# Shaping a Minibinder for a Molluscan PID Domain

The surface this binder covers belongs to a PID domain-containing protein from a mollusc. It combines a hydrophobic stretch of helix, neighboring strands and loops rich in arginine and lysine. The binder is a helical protein of 88 residues.

Target: MIKKQQKLKPQVNVNRDSIEGQQIGSSNENLAPGTKDDKEKHDKILHQRVYFQVYYLGVVSQINMTNSKKRDTEPLLIDILEENQIDGKLQLSATEEDKVTLFVSRYGIKVMDTGGQEVLQRHPLHTIAQLIQYSDGFTHQNIAVKVGQVGKHVYQCYVFQCHSEDQAQAICNCVRRIFDAITAK

Starting binder: GLSIEELDKIYIEALPSVMNGAMDFALENGLVTEEEYKREGVYEVYSFGYWLIMFDPEVRAKASPEFLEKLERNMKIWMELDEILFDL

The two are predicted to dock like this:
Amino acid sequence: MIKKQQKLKPQVNVNRDSIEGQQIGSSNENLAPGTKDDKEKHDKILHQRVYFQVYYLGVVSQINMTNSKKRDTEPLLIDILEENQIDGKLQLSATEEDKVTLFVSRYGIKVMDTGGQEVLQRHPLHTIAQLIQYSDGFTHQNIAVKVGQVGKHVYQCYVFQCHSEDQAQAICNCVRRIFDAITAK
Amino acid sequence: GLSIEELDKIYIEALPSVMNGAMDFALENGLVTEEEYKREGVYEVYSFGYWLIMFDPEVRAKASPEFLEKLERNMKIWMELDEILFDL
Repeated sequence: MIKKQQKLKPQVNVNRDSIEGQQIGSSNENLAPGTKDDKEKHDKILHQRVYFQVYYLGVVSQINMTNSKKRDTEPLLIDILEENQIDGKLQLSATEEDKVTLFVSRYGIKVMDTGGQEVLQRHPLHTIAQLIQYSDGFTHQNIAVKVGQVGKHVYQCYVFQCHSEDQAQAICNCVRRIFDAITAK
Repeated sequence: GLSIEELDKIYIEALPSVMNGAMDFALENGLVTEEEYKREGVYEVYSFGYWLIMFDPEVRAKASPEFLEKLERNMKIWMELDEILFDL
């Protein structure tokens, strides 16, 4: 029943309410705990939809989970990504053909073509296990979105090249602020 | 059924149940220390705790059946609402 209802929903109207991530003044707002504004600020964050134009470099599959005694760390993930770039399994550089738009909201990360016509990837918020930014050895600024698959003991990691360190930071902070807003009491 | 606004309200209200549950479990069972929690914040603790509960048999064995049933039920609600709401 629910799947039948999903087929009937219009897909186009939602994207026109998005705000460009690099030009949002809300990233500069203070979210001080315990103020009278906390609930209003969190509601604003939860109802914003932000977009960023970046480049898709590829996906690394079959990333095994570590055990309970060893955390998955940023250096470990970065090592895996760089090894795949050296092996030619993950792009190091982007072309204009790799350009995509990331839409970030309380629902997660939606990746669309630049024309806004095709959804290329869906990363629901509950699947996101790790989100990092890193600098490659050639001055590129990347983000990596590690996602889990229900019923499997492996991750996939999607990698995007950003235009700047500031953009990469803005994307990661946007997602972290959503999680913070959801769990704030 | 429900309107998009009503479904989204349920979505927003359901998310804390899963996230806070996983974070509390992680702290109570020593998967993270309080110092790590303060340093890393909500996102990293939730993500680490939840994925370990779901996929590490040693971690999962520390959870009561009642906790696991609640966590799985709430995650199922979250996933079903995502199928409706994600492309909006």

At the start, binder L15, P16, M19 and Y43 cover the target helix bearing F179, I182 and T183. Binder helix 5 runs past target H126 and sets its F86 against target Y107 and P124, while acidic binder residues pair with target R71, R106, R122 and R176.

All structures and outcomes here come from computed predictions, not from measurements. Each mutant is built on, and compared with, the best design so far, called the incumbent.

## 1. L88Q

With L88Q in the binder, predicted binding stays about the same. This last residue hydrogen-bonds to target R49 through its backbone, which glutamine does just as leucine does. The starting design remains the incumbent.

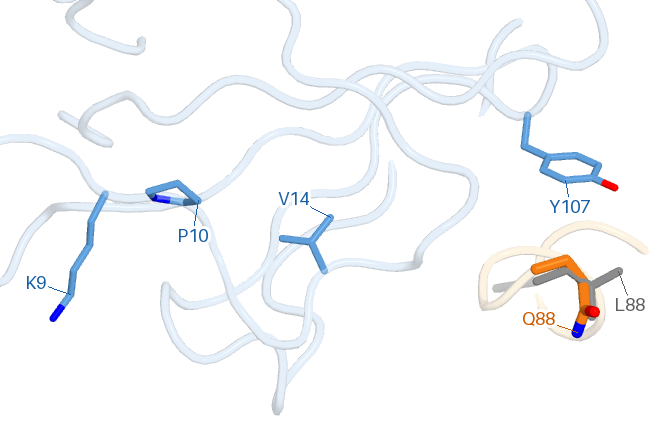
L88Q near target K9, P10, V14 and Y107, with the old side chain gray, the new one orange and target residues blue. Throughout, dashed lines are the polar contacts of just the one model drawn; the discussion ignores those that don't recur across predictions.

## 2. W78R

W78R is likely detrimental to binding and is dropped. In helix 5, tryptophan lies against target L125 and H126, whereas arginine meets Y107, P124 and H126. Binder M79 also loses target H126. One possible reason for the decline is that a positive charge sits poorly in this partly hydrophobic patch.

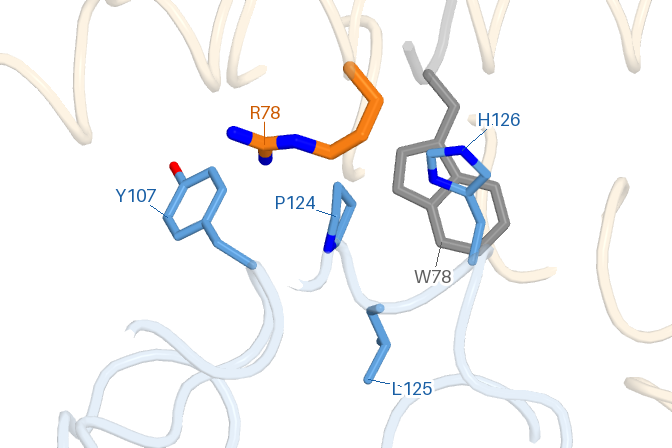
W78R among target Y107, P124, L125 and H126.

## 3. E83Q

Mutant E83Q has a predicted affinity similar to the incumbent's and is not kept. Neither side chain at this helix 5 position holds a lasting contact with the target, so the charge appears dispensable.

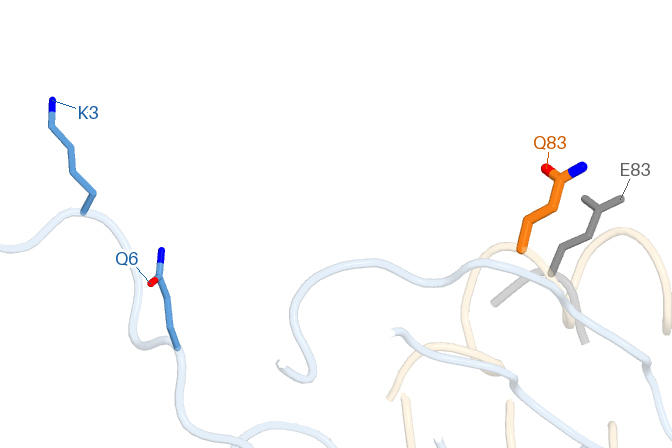
E83Q with target K3 and Q6.

## 4. L85F

Following L85F, modelled binding is essentially unaltered. Leucine and phenylalanine both rest against target Y107 from the end of helix 5, and the aromatic ring finds no further partner. Leucine stays.

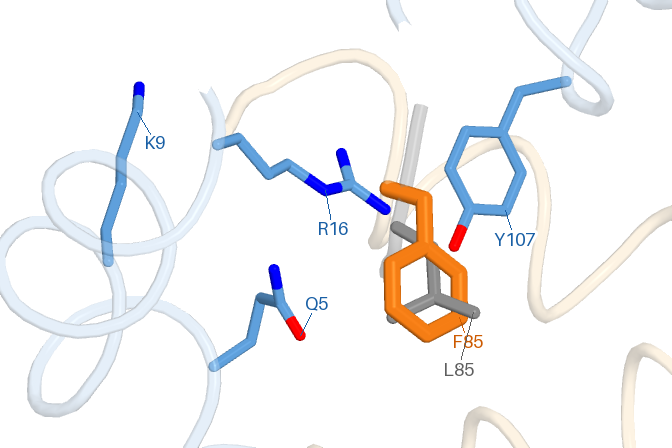
L85F with target Q5, K9, R16 and Y107.

## 5. L85S

If L85S is introduced, binding is expected to hold roughly steady. Serine gives up target Y107 and makes a backbone hydrogen bond to target R122. The binder shifts, bringing its Y11 to target H126 and breaking the salt bridge from its D8 to target R106. These changes may offset one another, and the incumbent stands.

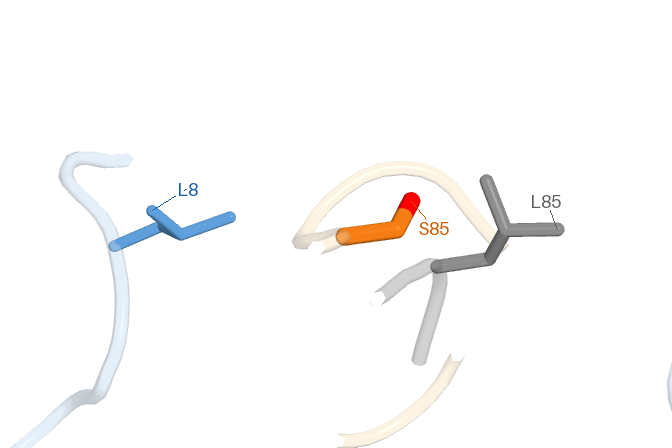
L85S near target L8, with the old binder overlaid on the new pose.

## 6. W78G

W78G is predicted to be neutral for binding and is set aside. Glycine loses the ring's contacts with target L125 and H126 and only grazes R122. Binder M19 and Y50 pick up those first two residues, perhaps compensating. The contacts lost elsewhere match those lost with W78R, which suggests that arginine itself is the trouble in that mutant.

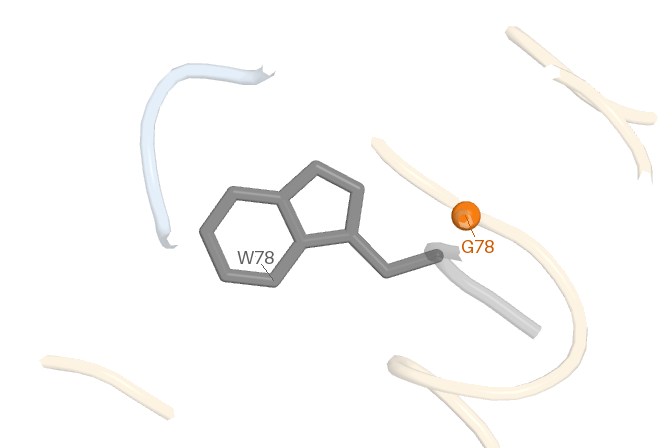
W78G, with the old binder overlaid on the new pose and no target residue near enough to draw.

## 7. E83L

For mutant E83L, computed affinity is close to the incumbent's. Leucine, like glutamate and glutamine, finds no stable partner on the target, so its hydrophobic surface presumably goes unused. Glutamate is retained.

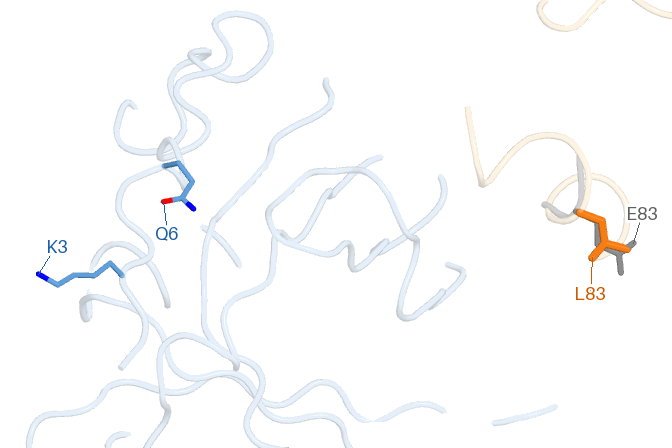
E83L with target K3 and Q6.

## 8. D87E

After D87E, predicted binding is much as before. Aspartate in the binder's tail forms a salt bridge with target R122, while the longer glutamate merely brushes K110. That bridge seems to contribute little, and the mutation is not adopted.

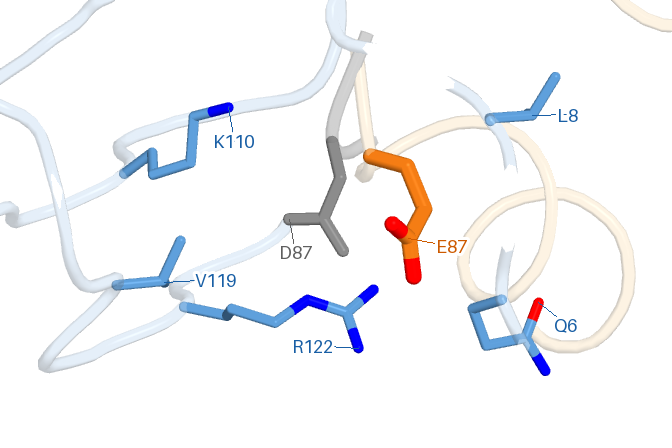
D87E with target K110, V119 and R122.

## 9. Y43M

Introducing Y43M is predicted to improve binding, and this mutant becomes the incumbent. From helix 3, tyrosine touches target I128, L131 and F179 and hydrogen-bonds to the backbone of Q130 and L131. Methionine forfeits those bonds and nestles against L131, R176 and F179.

Nearby, binder Y46 gains a hydrogen bond to the target H126 backbone, and binder W51 reaches target Q149 and V150. A flexible, nonpolar side chain may suit this hydrophobic site better, letting the whole helix settle.

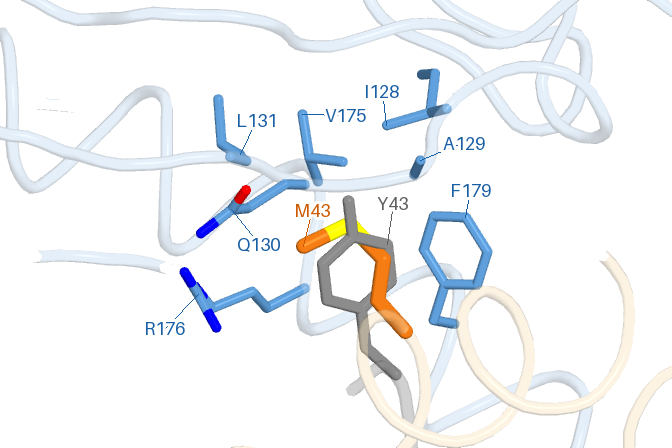
Y43M among target I128, L131, R176 and F179.

## 10. E44F

Relative to the Y43M incumbent, E44F is likely neutral for binding. It removes a salt bridge from helix 3 to target R176, and phenylalanine makes no persistent contact in return. Binder E40 also loses its bridge to target R71, so neither pairing looks essential. E44 stays.

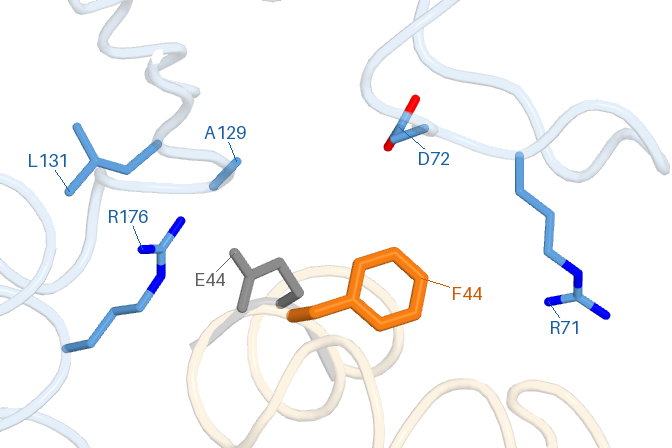
E44F with target R71, D72, A129, L131 and R176.

## 11. E44L

Mutant E44L is about level with the incumbent in predicted affinity and is passed over. Leucine sheds the same bridges to target R176 and R71 without finding a partner. Surface salt bridges often yield little because water competes for the charges, which may apply here.

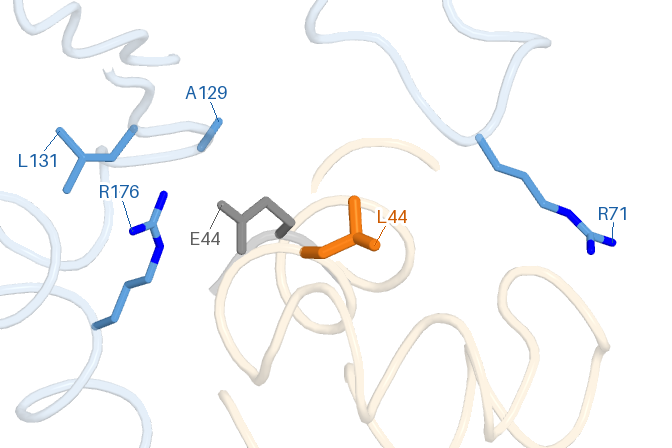
E44L with target R71, A129, L131 and R176.

## 12. S47G

Following S47G, computed binding hardly changes. Serine in helix 3 touches target A129 and hydrogen-bonds to its backbone, while glycine only skims I128 and A129. The hydroxyl appears optional, though the incumbent keeps it.

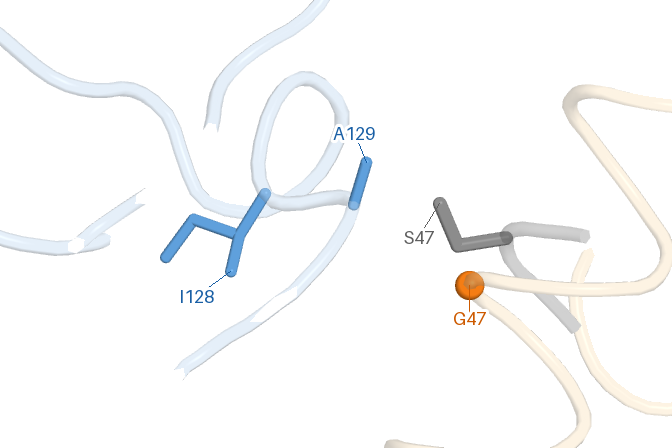
S47G beside target I128 and A129.

## 13. E58K

If the binder carries E58K, binding is expected to stay about the same. Glutamate in helix 4 pairs with target K69, and lysine has no regular contact. At this apparently peripheral site, the like charges can probably avoid each other. The mutation is left behind.

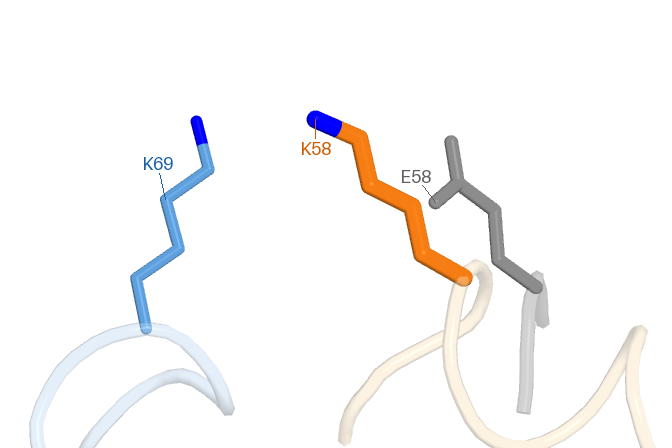
E58K beside target K69.

## 14. W51R

W51R is predicted to benefit binding and joins Y43M in the incumbent. Tryptophan in helix 3 lies against target G148, Q149, V150 and Y155, whereas arginine contacts M65. Binder M43 adds target Q130, and binder D82 gains a hydrogen bond to the target H126 backbone, although binder F55 and M75 lose contacts.

A slender, polar side chain may fit more easily among these target loops, but the contacts alone do not clearly explain the gain.

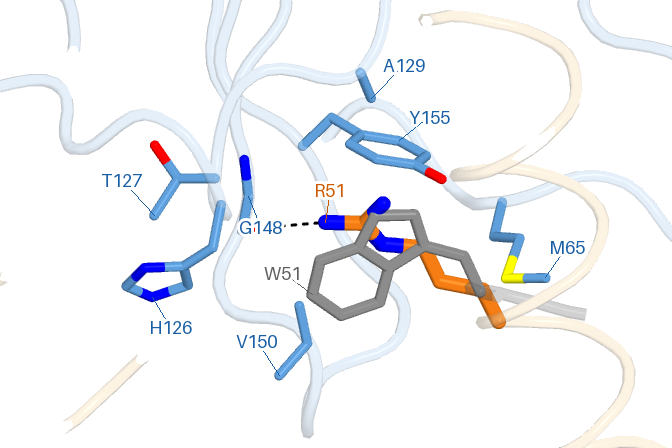
W51R among target M65, G148, V150 and Y155.

## 15. W78V

Mutant W78V has higher predicted affinity than the incumbent and takes its place. Valine keeps tryptophan's contact with target H126 and leaves target L125 to binder M19. New hydrogen bonds link binder N20 to the target T183 backbone and binder R51 to target Y155.

Valine may free up room while retaining packing that glycine cannot supply, all without arginine's charge. Those two mutants lack Y43M/W51R, however, so the comparison is imperfect.

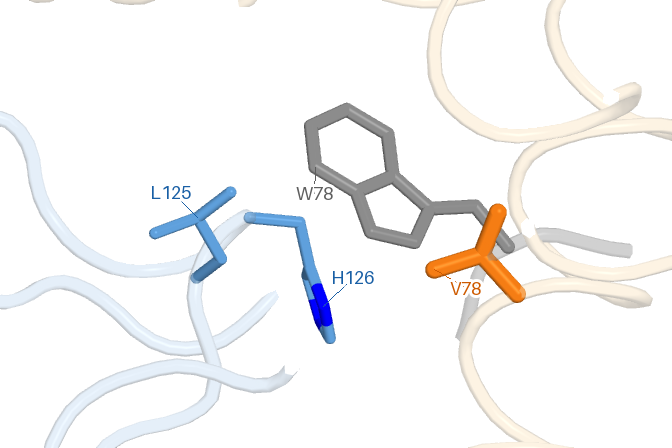
W78V beside target L125 and H126.

## 16. M79E

After M79E, modelled binding is little changed. Glutamate in helix 5 touches target H126 and V150 as methionine does, plausibly through its nonpolar stem. Binder R51 loses its hydrogen bond to target Y155 at no evident cost. Methionine stays.

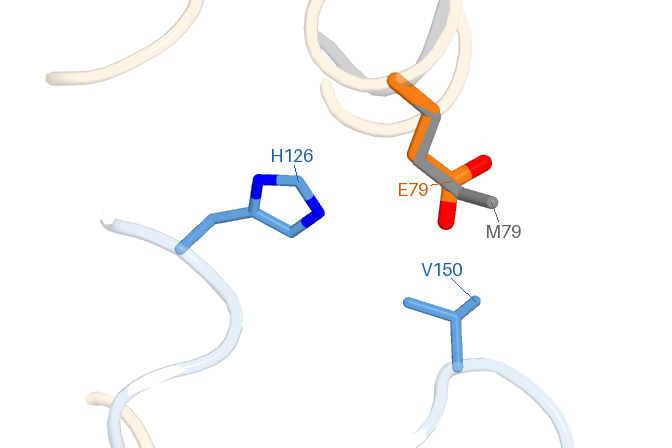
M79E beside target H126 and V150.

## What this target wants

The best design overall is Y43M/W51R/W78V. Its predicted binding is far better than the starting design's, and its interface is modelled with confidence.

Final binder: GLSIEELDKIYIEALPSVMNGAMDFALENGLVTEEEYKREGVMEVYSFGYRLIMFDPEVRAKASPEFLEKLERNMKIVMELDEILFDL

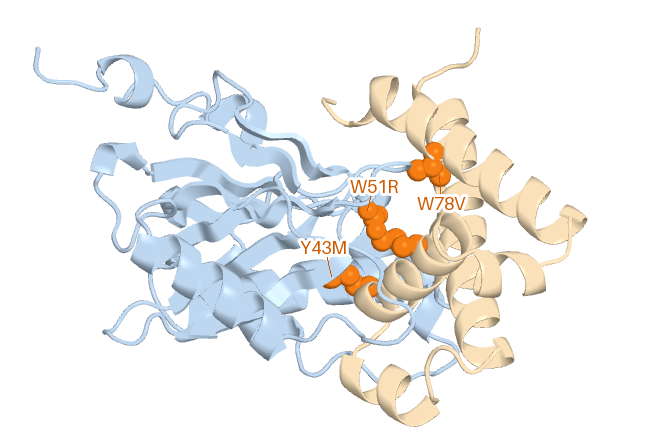
The final complex, with the target pale blue, the binder pale orange and the side chains that differ from the start as orange spheres.

The predictions favor slimmer side chains in place of large aromatics at three binder positions. Position 43 prefers flexible, hydrophobic methionine against target L131 and F179. Position 51 prefers long, polar arginine, which in the final design touches target M65 and hydrogen-bonds to Y155 and the K152 backbone. Position 78 prefers compact, nonpolar valine against target H126.

Around these, binder L15, P16 and M19 provide hydrophobic cover for the target helix, D8 and Y11 engage target R106 and Y107, D82 hydrogen-bonds to target H126, and F86 lies across the target strands. None of these is mutated in the series, so their importance is inferred from structure alone.

The substitutions tried at binder positions 44, 47, 58, 79, 83, 85, 87 and 88 make little predicted difference, and extra hydrophobic bulk at 44, 83 or 85 brings no clear reward. The one choice the predictions advise against is arginine at binder position 78, beside target P124, L125 and H126.